# Fitting an antibody Fv to an S4 domain-containing protein

A site that mixes charged loops with a partly hydrophobic helix poses two chemical problems: a binder must cover the nonpolar side chains, and it must replace the water it strips from the polar ones. The target here, an RNA-binding S4 domain-containing protein from Actinomycetes, presents such a site to an antibody Fv. All structures and binding effects below are computed predictions, not experimental findings.

Target sequence: MAVEEPSSVRVDSWVWAVRLFKSRSQATAACRAGHVRVNDERAKPSTPVKVGDRVVVRGGERERIVVVRRLLVKRVGAVVAAEALTDHSPPPPPVEVRAAVPQRERGAGRPTKRERRQLERLRGH

Starting Fv: VH: QVQLVQSGAEVKKPGASVKVSCKGSGYNFDNHILHWVRQAPGQRLEWIGEIIQKSGNTKYNQKFKGRVTLTVDISASTAYMELSSLRSEDTAVYYCARSIIDVENDEYSYIWGQGTLVTVSS VL: DVVMTQSPLSLPVTPGEPASISCRSSQSLEFMGDFTALNWYLQKPGQSPQLLIYGGSIRASGVPDRFSGSGSGTDFTLKISRVEAEDVGVYYCMQTLVEPLTFGQGTKVEIK

The prefixes H: and L: mark the binder's heavy and light chains, and unprefixed residues belong to the target. Numbering is sequential along each chain and follows no antibody scheme.

In the starting complex, H:Asp106 hydrogen-bonds to the backbone of Ala78, Val79 and Val80 at the beginning of a helix, while L:Phe31 rests against Ala81, Ala82 and Leu85. Salt bridges join H:Glu50 to Arg69 and L:Asp34 to Arg19. Each mutant is made from the current lead, initially this Fv.

## 1. H:Asp30 and L:Val98

This mutant changes H:aspartate 30 to asparagine in CDR-H1 and L:valine 98 to leucine in CDR-L3. The aspartate has no lasting target contact, and the valine only grazes Asp87. The pair seems to leave predicted affinity intact and is not kept.

Neither replacement adds a contact. The binder shifts, linking H:Lys54 to the Glu5 backbone but losing the packing of L:Leu97 against Asp87, changes that may cancel.

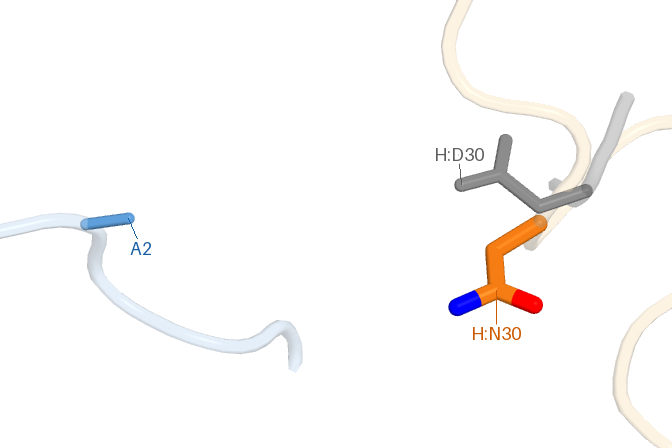
H:aspartate 30 to asparagine is shown with Ala2, with the old side chain gray, the new one orange and the target blue. Each close-up shows one of several predicted models, with close polar atoms joined by dashes; only those that persist from model to model count as bonds in the text.

## 2. H:Tyr108 and L:Phe35

The mutations are H:tyrosine 108 to serine in CDR-H3 and L:phenylalanine 35 to tyrosine in CDR-L1. Both original rings touch Val79, and the phenylalanine also covers Ala78 and Ala82. The binder with both is predicted to outbind the current lead and replaces it.

L:Tyr35 retains these helix contacts, while H:Ser108 lightly brushes Val79 and Glu83. Removing a bulky ring may permit the altered pose, although the two contributions cannot be separated.

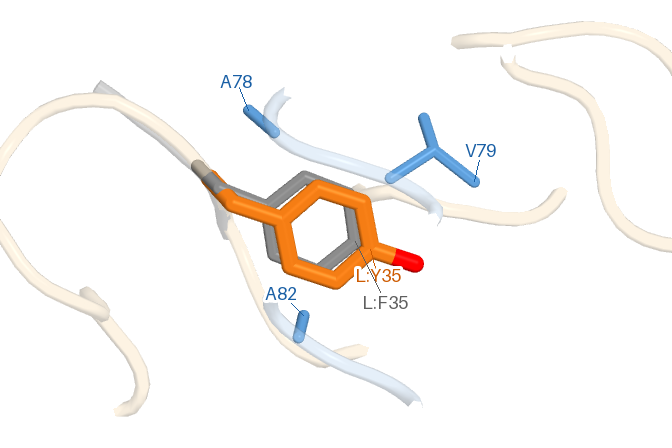
L:phenylalanine 35 to tyrosine is shown with Ala78, Val79 and Ala82, the old binder superposed on the new pose.

## 3. H:Asp30, L:Thr36 and L:Leu97

This mutant combines H:aspartate 30 to glycine, L:threonine 36 to serine and L:leucine 97 to threonine. H:Asp30 skims Ala2, L:Thr36 has no stable partner, and L:Leu97 in CDR-L3 meets Asp87 through packing and a backbone hydrogen bond. Predicted affinity stays about the same, so the lead stands.

L:Thr97 loses the packing but keeps the hydrogen bond, which needs no particular side chain. Arg19 exchanges its salt bridge with L:Asp34 for contact with L:Met32.

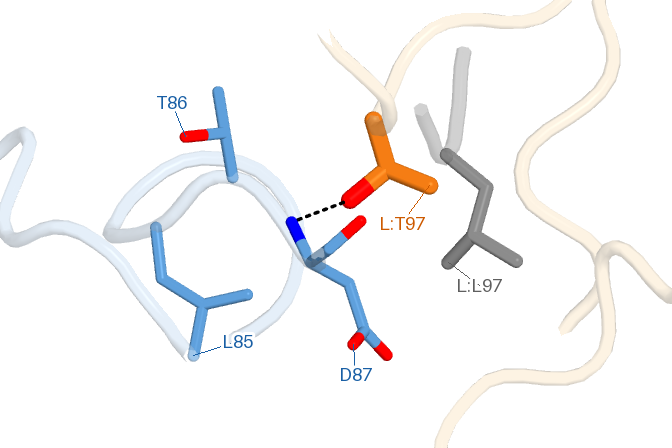
L:leucine 97 to threonine is shown with Leu85, Thr86 and Asp87.

## 4. L:Gly55 and L:Arg59

In CDR-L2, L:glycine 55 to serine and L:arginine 59 to glutamate alter residues without persistent target contacts. Swapping them in is expected to leave a weaker binder, and both are discarded.

The new residues do not engage the target either, but the pose moves. H:Lys54 and H:Asn57 gain hydrogen bonds, while L:Phe31 leaves Ala82 and L:Leu97 loses its backbone bond to Asp87. The penalty is probably indirect, perhaps arising through loop shape.

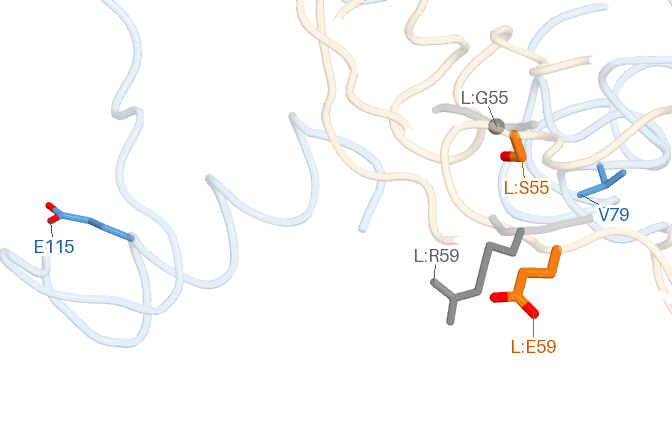
L:glycine 55 to serine and L:arginine 59 to glutamate are shown with Val79 and Glu115.

## 5. H:Ile101 and L:Gly55

Here H:isoleucine 101 to threonine accompanies L:glycine 55 to histidine. The isoleucine, in CDR-H3, lies against Arg70, Val80 and Glu83, whereas the glycine has no regular contact. Modelled with the target, this mutant is seemingly a far weaker binder and is dropped.

No reliable binding geometry emerges. A hydroxyl may be costly in a packed position, or histidine may not fit where glycine sits, but neither explanation is isolated.

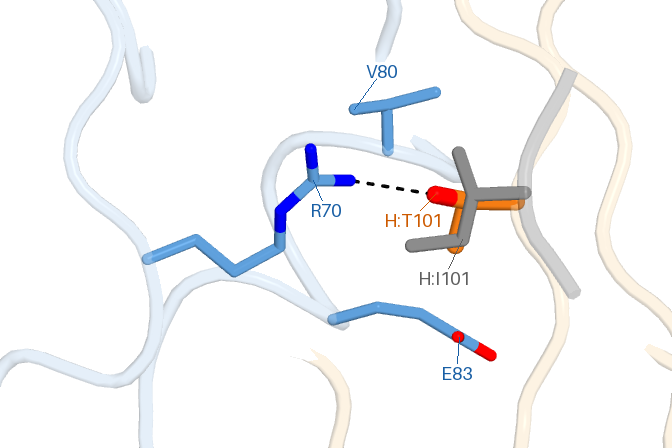
H:isoleucine 101 to threonine is shown with Arg70, Val80 and Glu83.

## 6. H:Ser99

The single mutation H:serine 99 to asparagine lengthens a CDR-H3 residue that only just reaches Arg70 and Glu83. It seems to enhance predicted affinity and is carried forward.

H:Asn99 makes both side-chain and backbone hydrogen bonds with Arg70, suggesting that the amide spans a gap that serine cannot. Elsewhere, H:Ile52 settles against Val51 and H:Ser108 against Glu83, while H:Val103 leaves Val80.

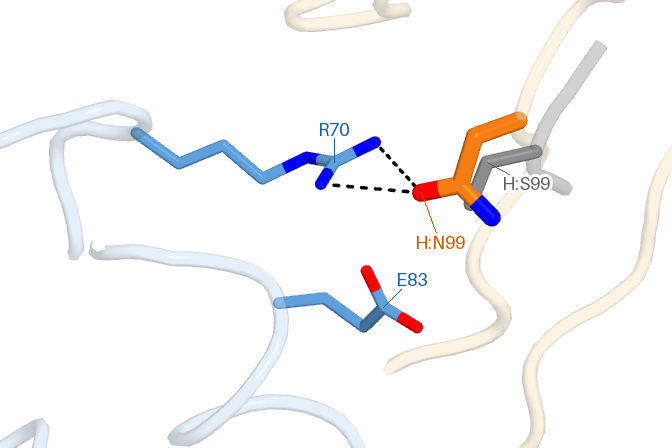
H:serine 99 to asparagine is shown with Arg70 and Glu83.

## 7. L:Tyr35

Changing L:tyrosine 35 to isoleucine replaces the ring over Ala78, Val79 and Ala82 with a branched aliphatic group. This binder is predicted to underperform the current lead, so tyrosine stays.

L:Ile35 no longer reaches Ala82. Packing against Arg70, Val51 and Arg64 also lessens elsewhere, although L:Met32 gains Arg19. Hydrophobicity alone appears insufficient here, probably because a broad ring is better able to span a helical turn.

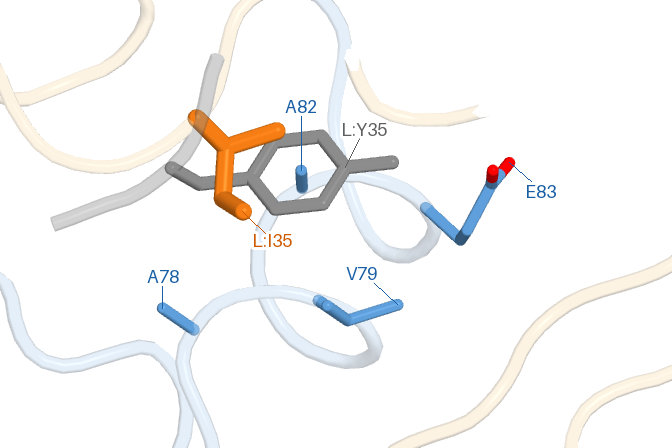
L:tyrosine 35 to isoleucine is shown with Ala78, Val79, Ala82 and Glu83.

## 8. H:Lys59, L:Ile58 and L:Leu97

The mutations are H:lysine 59 to arginine in CDR-H2, L:isoleucine 58 to valine in CDR-L2 and L:leucine 97 to asparagine. The lysine grazes Val67 and Thr86, the isoleucine skims Val79, and the leucine holds Asp87. Predicted affinity goes down, and none is retained.

H:Arg59 places positive charge near Arg69, L:Val58 loses touch with the target, and L:Asn97 gives up its backbone bond and packing with Asp87. The backbone bond between H:Asn99 and Arg70 also disappears. Both repulsion and lost hydrogen bonding could contribute.

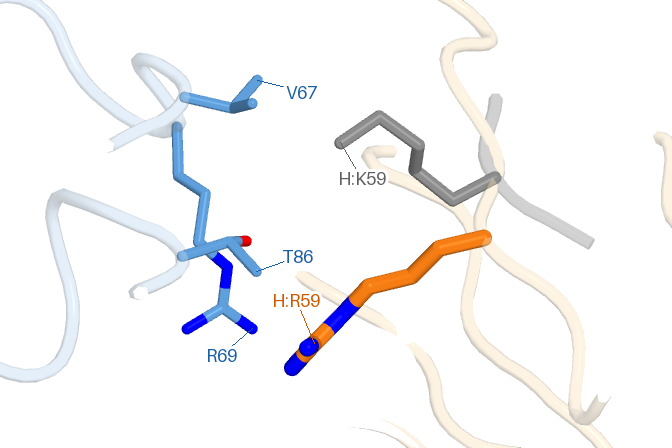
H:lysine 59 to arginine is shown with Val67, Arg69 and Thr86.

## 9. H:Asp102 and L:Glu99

H:aspartate 102 to alanine and L:glutamate 99 to glutamine each remove a negative charge. The aspartate, in CDR-H3, brushes Val80, and the glutamate, in CDR-L3, lies against Thr86 and His88. These swaps are expected to leave a much weaker binder, so the lead is unchanged.

The complex is too uncertain for contacts to be assigned. Losing two acids may reduce attraction to this arginine-rich surface, though either mutation could dominate.

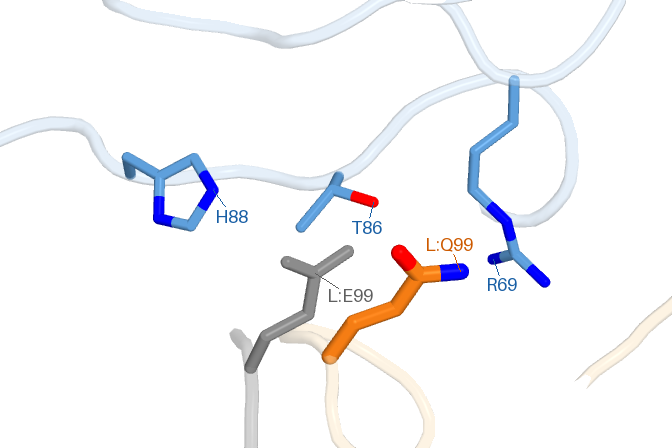
L:glutamate 99 to glutamine is shown with Arg69, Thr86 and His88.

## 10. H:Asn31, H:Ile101 and L:Val98

This mutant combines H:asparagine 31 to lysine, H:isoleucine 101 to valine and L:valine 98 to glutamine. H:Asn31 in CDR-H1 hydrogen-bonds to Glu5, H:Ile101 touches Arg70 and Glu83, and L:Val98 touches His88. In the modelled complex the mutant is seemingly a stronger binder, and it becomes the lead.

H:Lys31 trades the Glu5 contact for a backbone hydrogen bond with Arg70. H:Val101 keeps both partners and adds Val80, while L:Gln98 retains His88 and bonds to the Asp87 backbone. Added hydrogen bonding around a still nonpolar H:101 plausibly explains the joint gain.

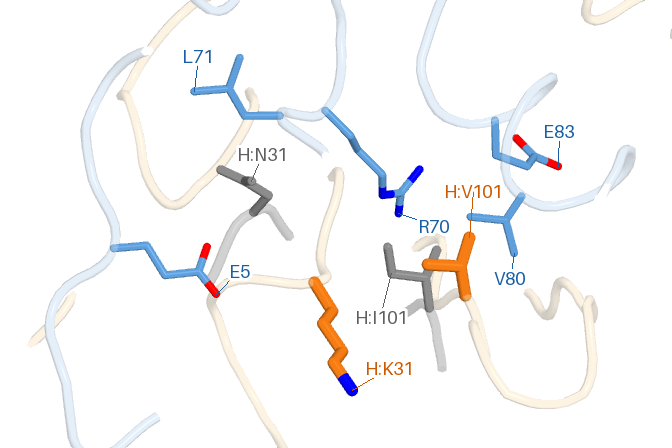
H:isoleucine 101 to valine and H:asparagine 31 to lysine are shown with Glu5, Arg70, Leu71, Val80 and Glu83.

## 11. H:Ile52, L:Met32 and L:Glu99

The mutations are H:isoleucine 52 to valine in CDR-H2, L:methionine 32 to valine in CDR-L1 and L:glutamate 99 to glutamine. The isoleucine contacts Val51 and Arg69, the methionine meets Leu20, and the glutamate hydrogen-bonds to Thr86 and His88. Together they seem to diminish predicted affinity sharply and are rejected.

In a shifted pose, H:Val52 merely grazes Arg69, L:Val32 moves to Arg64, L:Gln99 loses the hydrogen bonds, and H:Ile33 leaves Arg69. Glutamine at L:99 has now accompanied two large losses, which implicates it without proving it responsible.

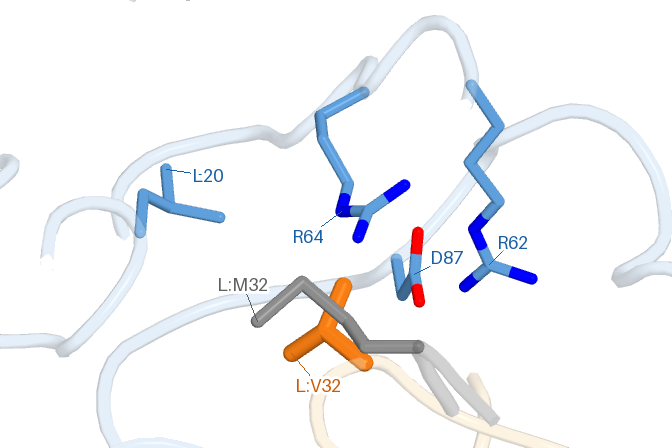
L:methionine 32 to valine is shown with Leu20, Arg62, Arg64 and Asp87, the old binder superposed on the new pose.

## 12. H:Asn28 and H:Ser108

Here H:asparagine 28 to serine joins H:serine 108 to proline. H:Asn28 in CDR-H1 has no lasting contact, whereas H:Ser108 lies against Glu83 and hydrogen-bonds to it. The resulting binder is predicted to underperform the current lead by a wide margin and is set aside.

No dependable pose is found. Proline is the likelier cause, since it removes both the hydroxyl and the backbone NH and constrains CDR-H3.

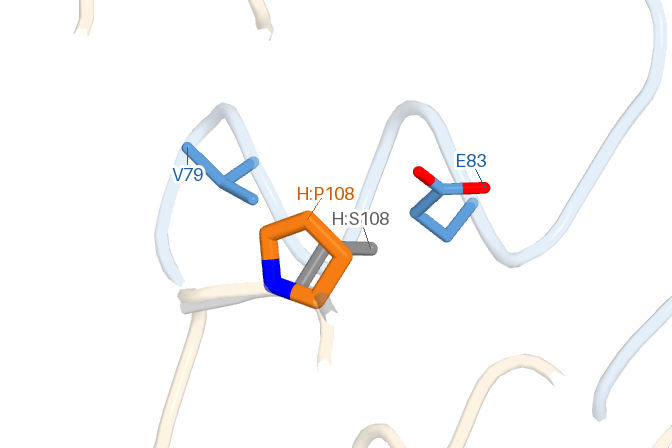
H:serine 108 to proline is shown with Val79 and Glu83, the mutant superposed on the earlier design's pose.

## 13. H:Lys54

The mutation H:lysine 54 to phenylalanine replaces a CDR-H2 residue that forms a salt bridge with Glu5. Predicted affinity is roughly unchanged, and the lead keeps lysine.

H:Phe54 rests against Ala2, while H:Lys31 takes over the salt bridge to Glu5. This second lysine probably compensates for the lost charge.

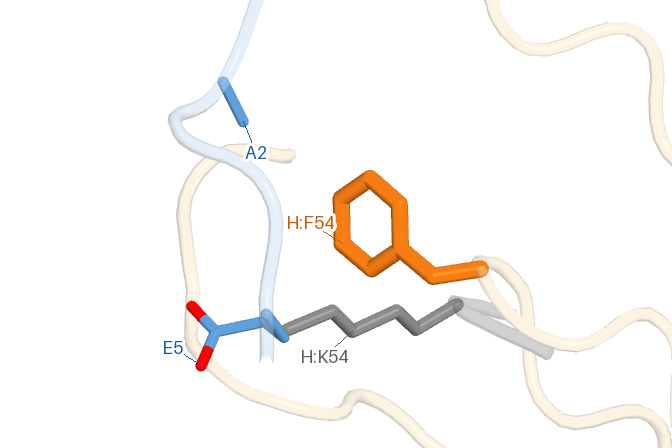
H:lysine 54 to phenylalanine is shown with Ala2 and Glu5.

## 14. H:His32 and L:Met32

This mutant changes H:histidine 32 to serine in CDR-H1 and L:methionine 32 to threonine. The histidine grazes Arg70, and the methionine contacts Leu20. Introducing the smaller residues is expected to give a stronger binder, and both enter the lead.

H:Ser32 has no persistent contact, and L:Thr32 only brushes Arg19 and Arg64, so their own contacts do not explain the gain. Reduced bulk may allow the accompanying change of pose, which brings H:Ser55 against Val51.

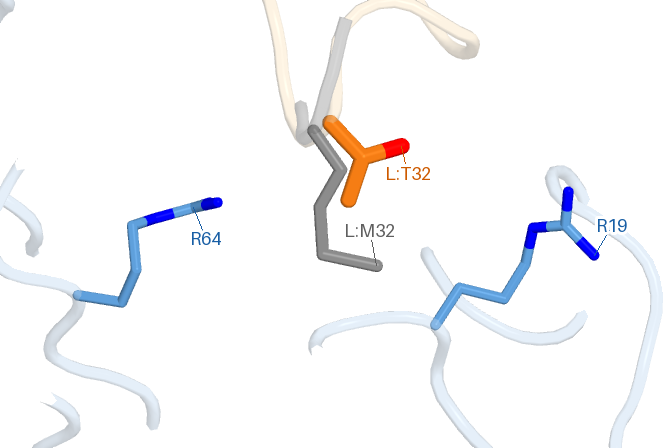
L:methionine 32 to threonine is shown with Arg19 and Arg64, the old binder superposed on the new pose.

## 15. H:Asn28, H:Ser55 and L:Leu101

The mutations are H:asparagine 28 to serine, H:serine 55 to alanine and L:leucine 101 to phenylalanine. H:Asn28 has no stable partner, H:Ser55 in CDR-H2 touches Val51, and L:Leu101 in CDR-L3 skims Arg69. As modelled, this mutant seems to bind about as well as the lead and is not adopted.

H:Ser28 remains unengaged, H:Ala55 keeps Val51, and L:Phe101 presses against Arg69 and Thr86. The pose also moves, costing L:Phe31 its packing with Ala81 and L:Glu99 its packing with His88, which may offset the ring's new contacts.

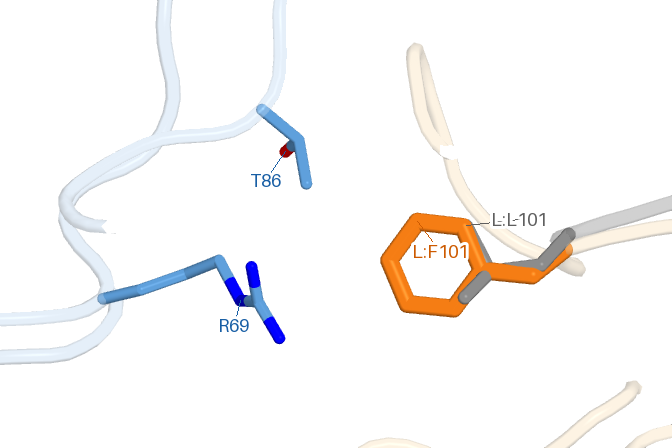
L:leucine 101 to phenylalanine is shown with Arg69 and Thr86.

## The resulting design and the preferences of the site

Mutant 14 is the best design overall, combining the mutations of mutants 2, 6, 10 and 14. It is predicted to bind far better than the starting Fv, and its interface is modelled with confidence.

Final Fv: VH: QVQLVQSGAEVKKPGASVKVSCKGSGYNFDKSILHWVRQAPGQRLEWIGEIIQKSGNTKYNQKFKGRVTLTVDISASTAYMELSSLRSEDTAVYYCARNIVDVENDESSYIWGQGTLVTVSS VL: DVVMTQSPLSLPVTPGEPASISCRSSQSLEFTGDYTALNWYLQKPGQSPQLLIYGGSIRASGVPDRFSGSGSGTDFTLKISRVEAEDVGVYYCMQTLQEPLTFGQGTKVEIK

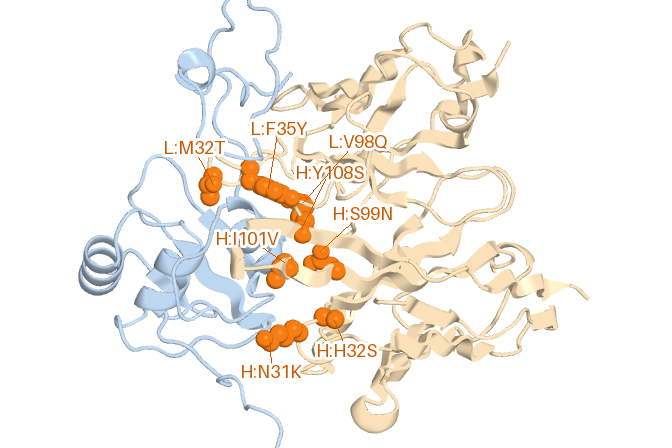
The whole final complex is shown with the target pale blue, the binder pale orange and side chains that differ from the start as orange spheres.

On the target helix, the predictions favor an aromatic ring at L:35 across Ala78, Val79 and Ala82. Evidence from combined mutations also supports a compact nonpolar residue at H:101 and a small hydrogen-bond donor at H:108 facing Glu83. The backbone-binding acid H:Asp106 and the rings of L:Phe31 and L:Tyr54 complete this patch, although none is tested by mutation.

On the target loops, the predictions favor polar partners with sufficient reach, most clearly asparagine at H:99 for Arg70. Acids at H:50, L:34 and L:99 meet Arg69, Arg19 and the Thr86 and His88 pair, respectively. L:Leu97 and L:Gln98 bond to the Asp87 backbone, and H:Ile33 and H:Ile52 supply nonpolar packing around Arg69. Small polar residues at H:32 and L:32 are favored as a pair, while H:54 accepts either lysine or phenylalanine.

The predictions directly disfavor isoleucine at L:35. With less certainty, because these mutations occur only alongside others, they also argue against neutralizing L:Glu99, placing proline at H:108 or threonine at H:101, enlarging L:Gly55, and bringing an arginine at H:59 close to Arg69.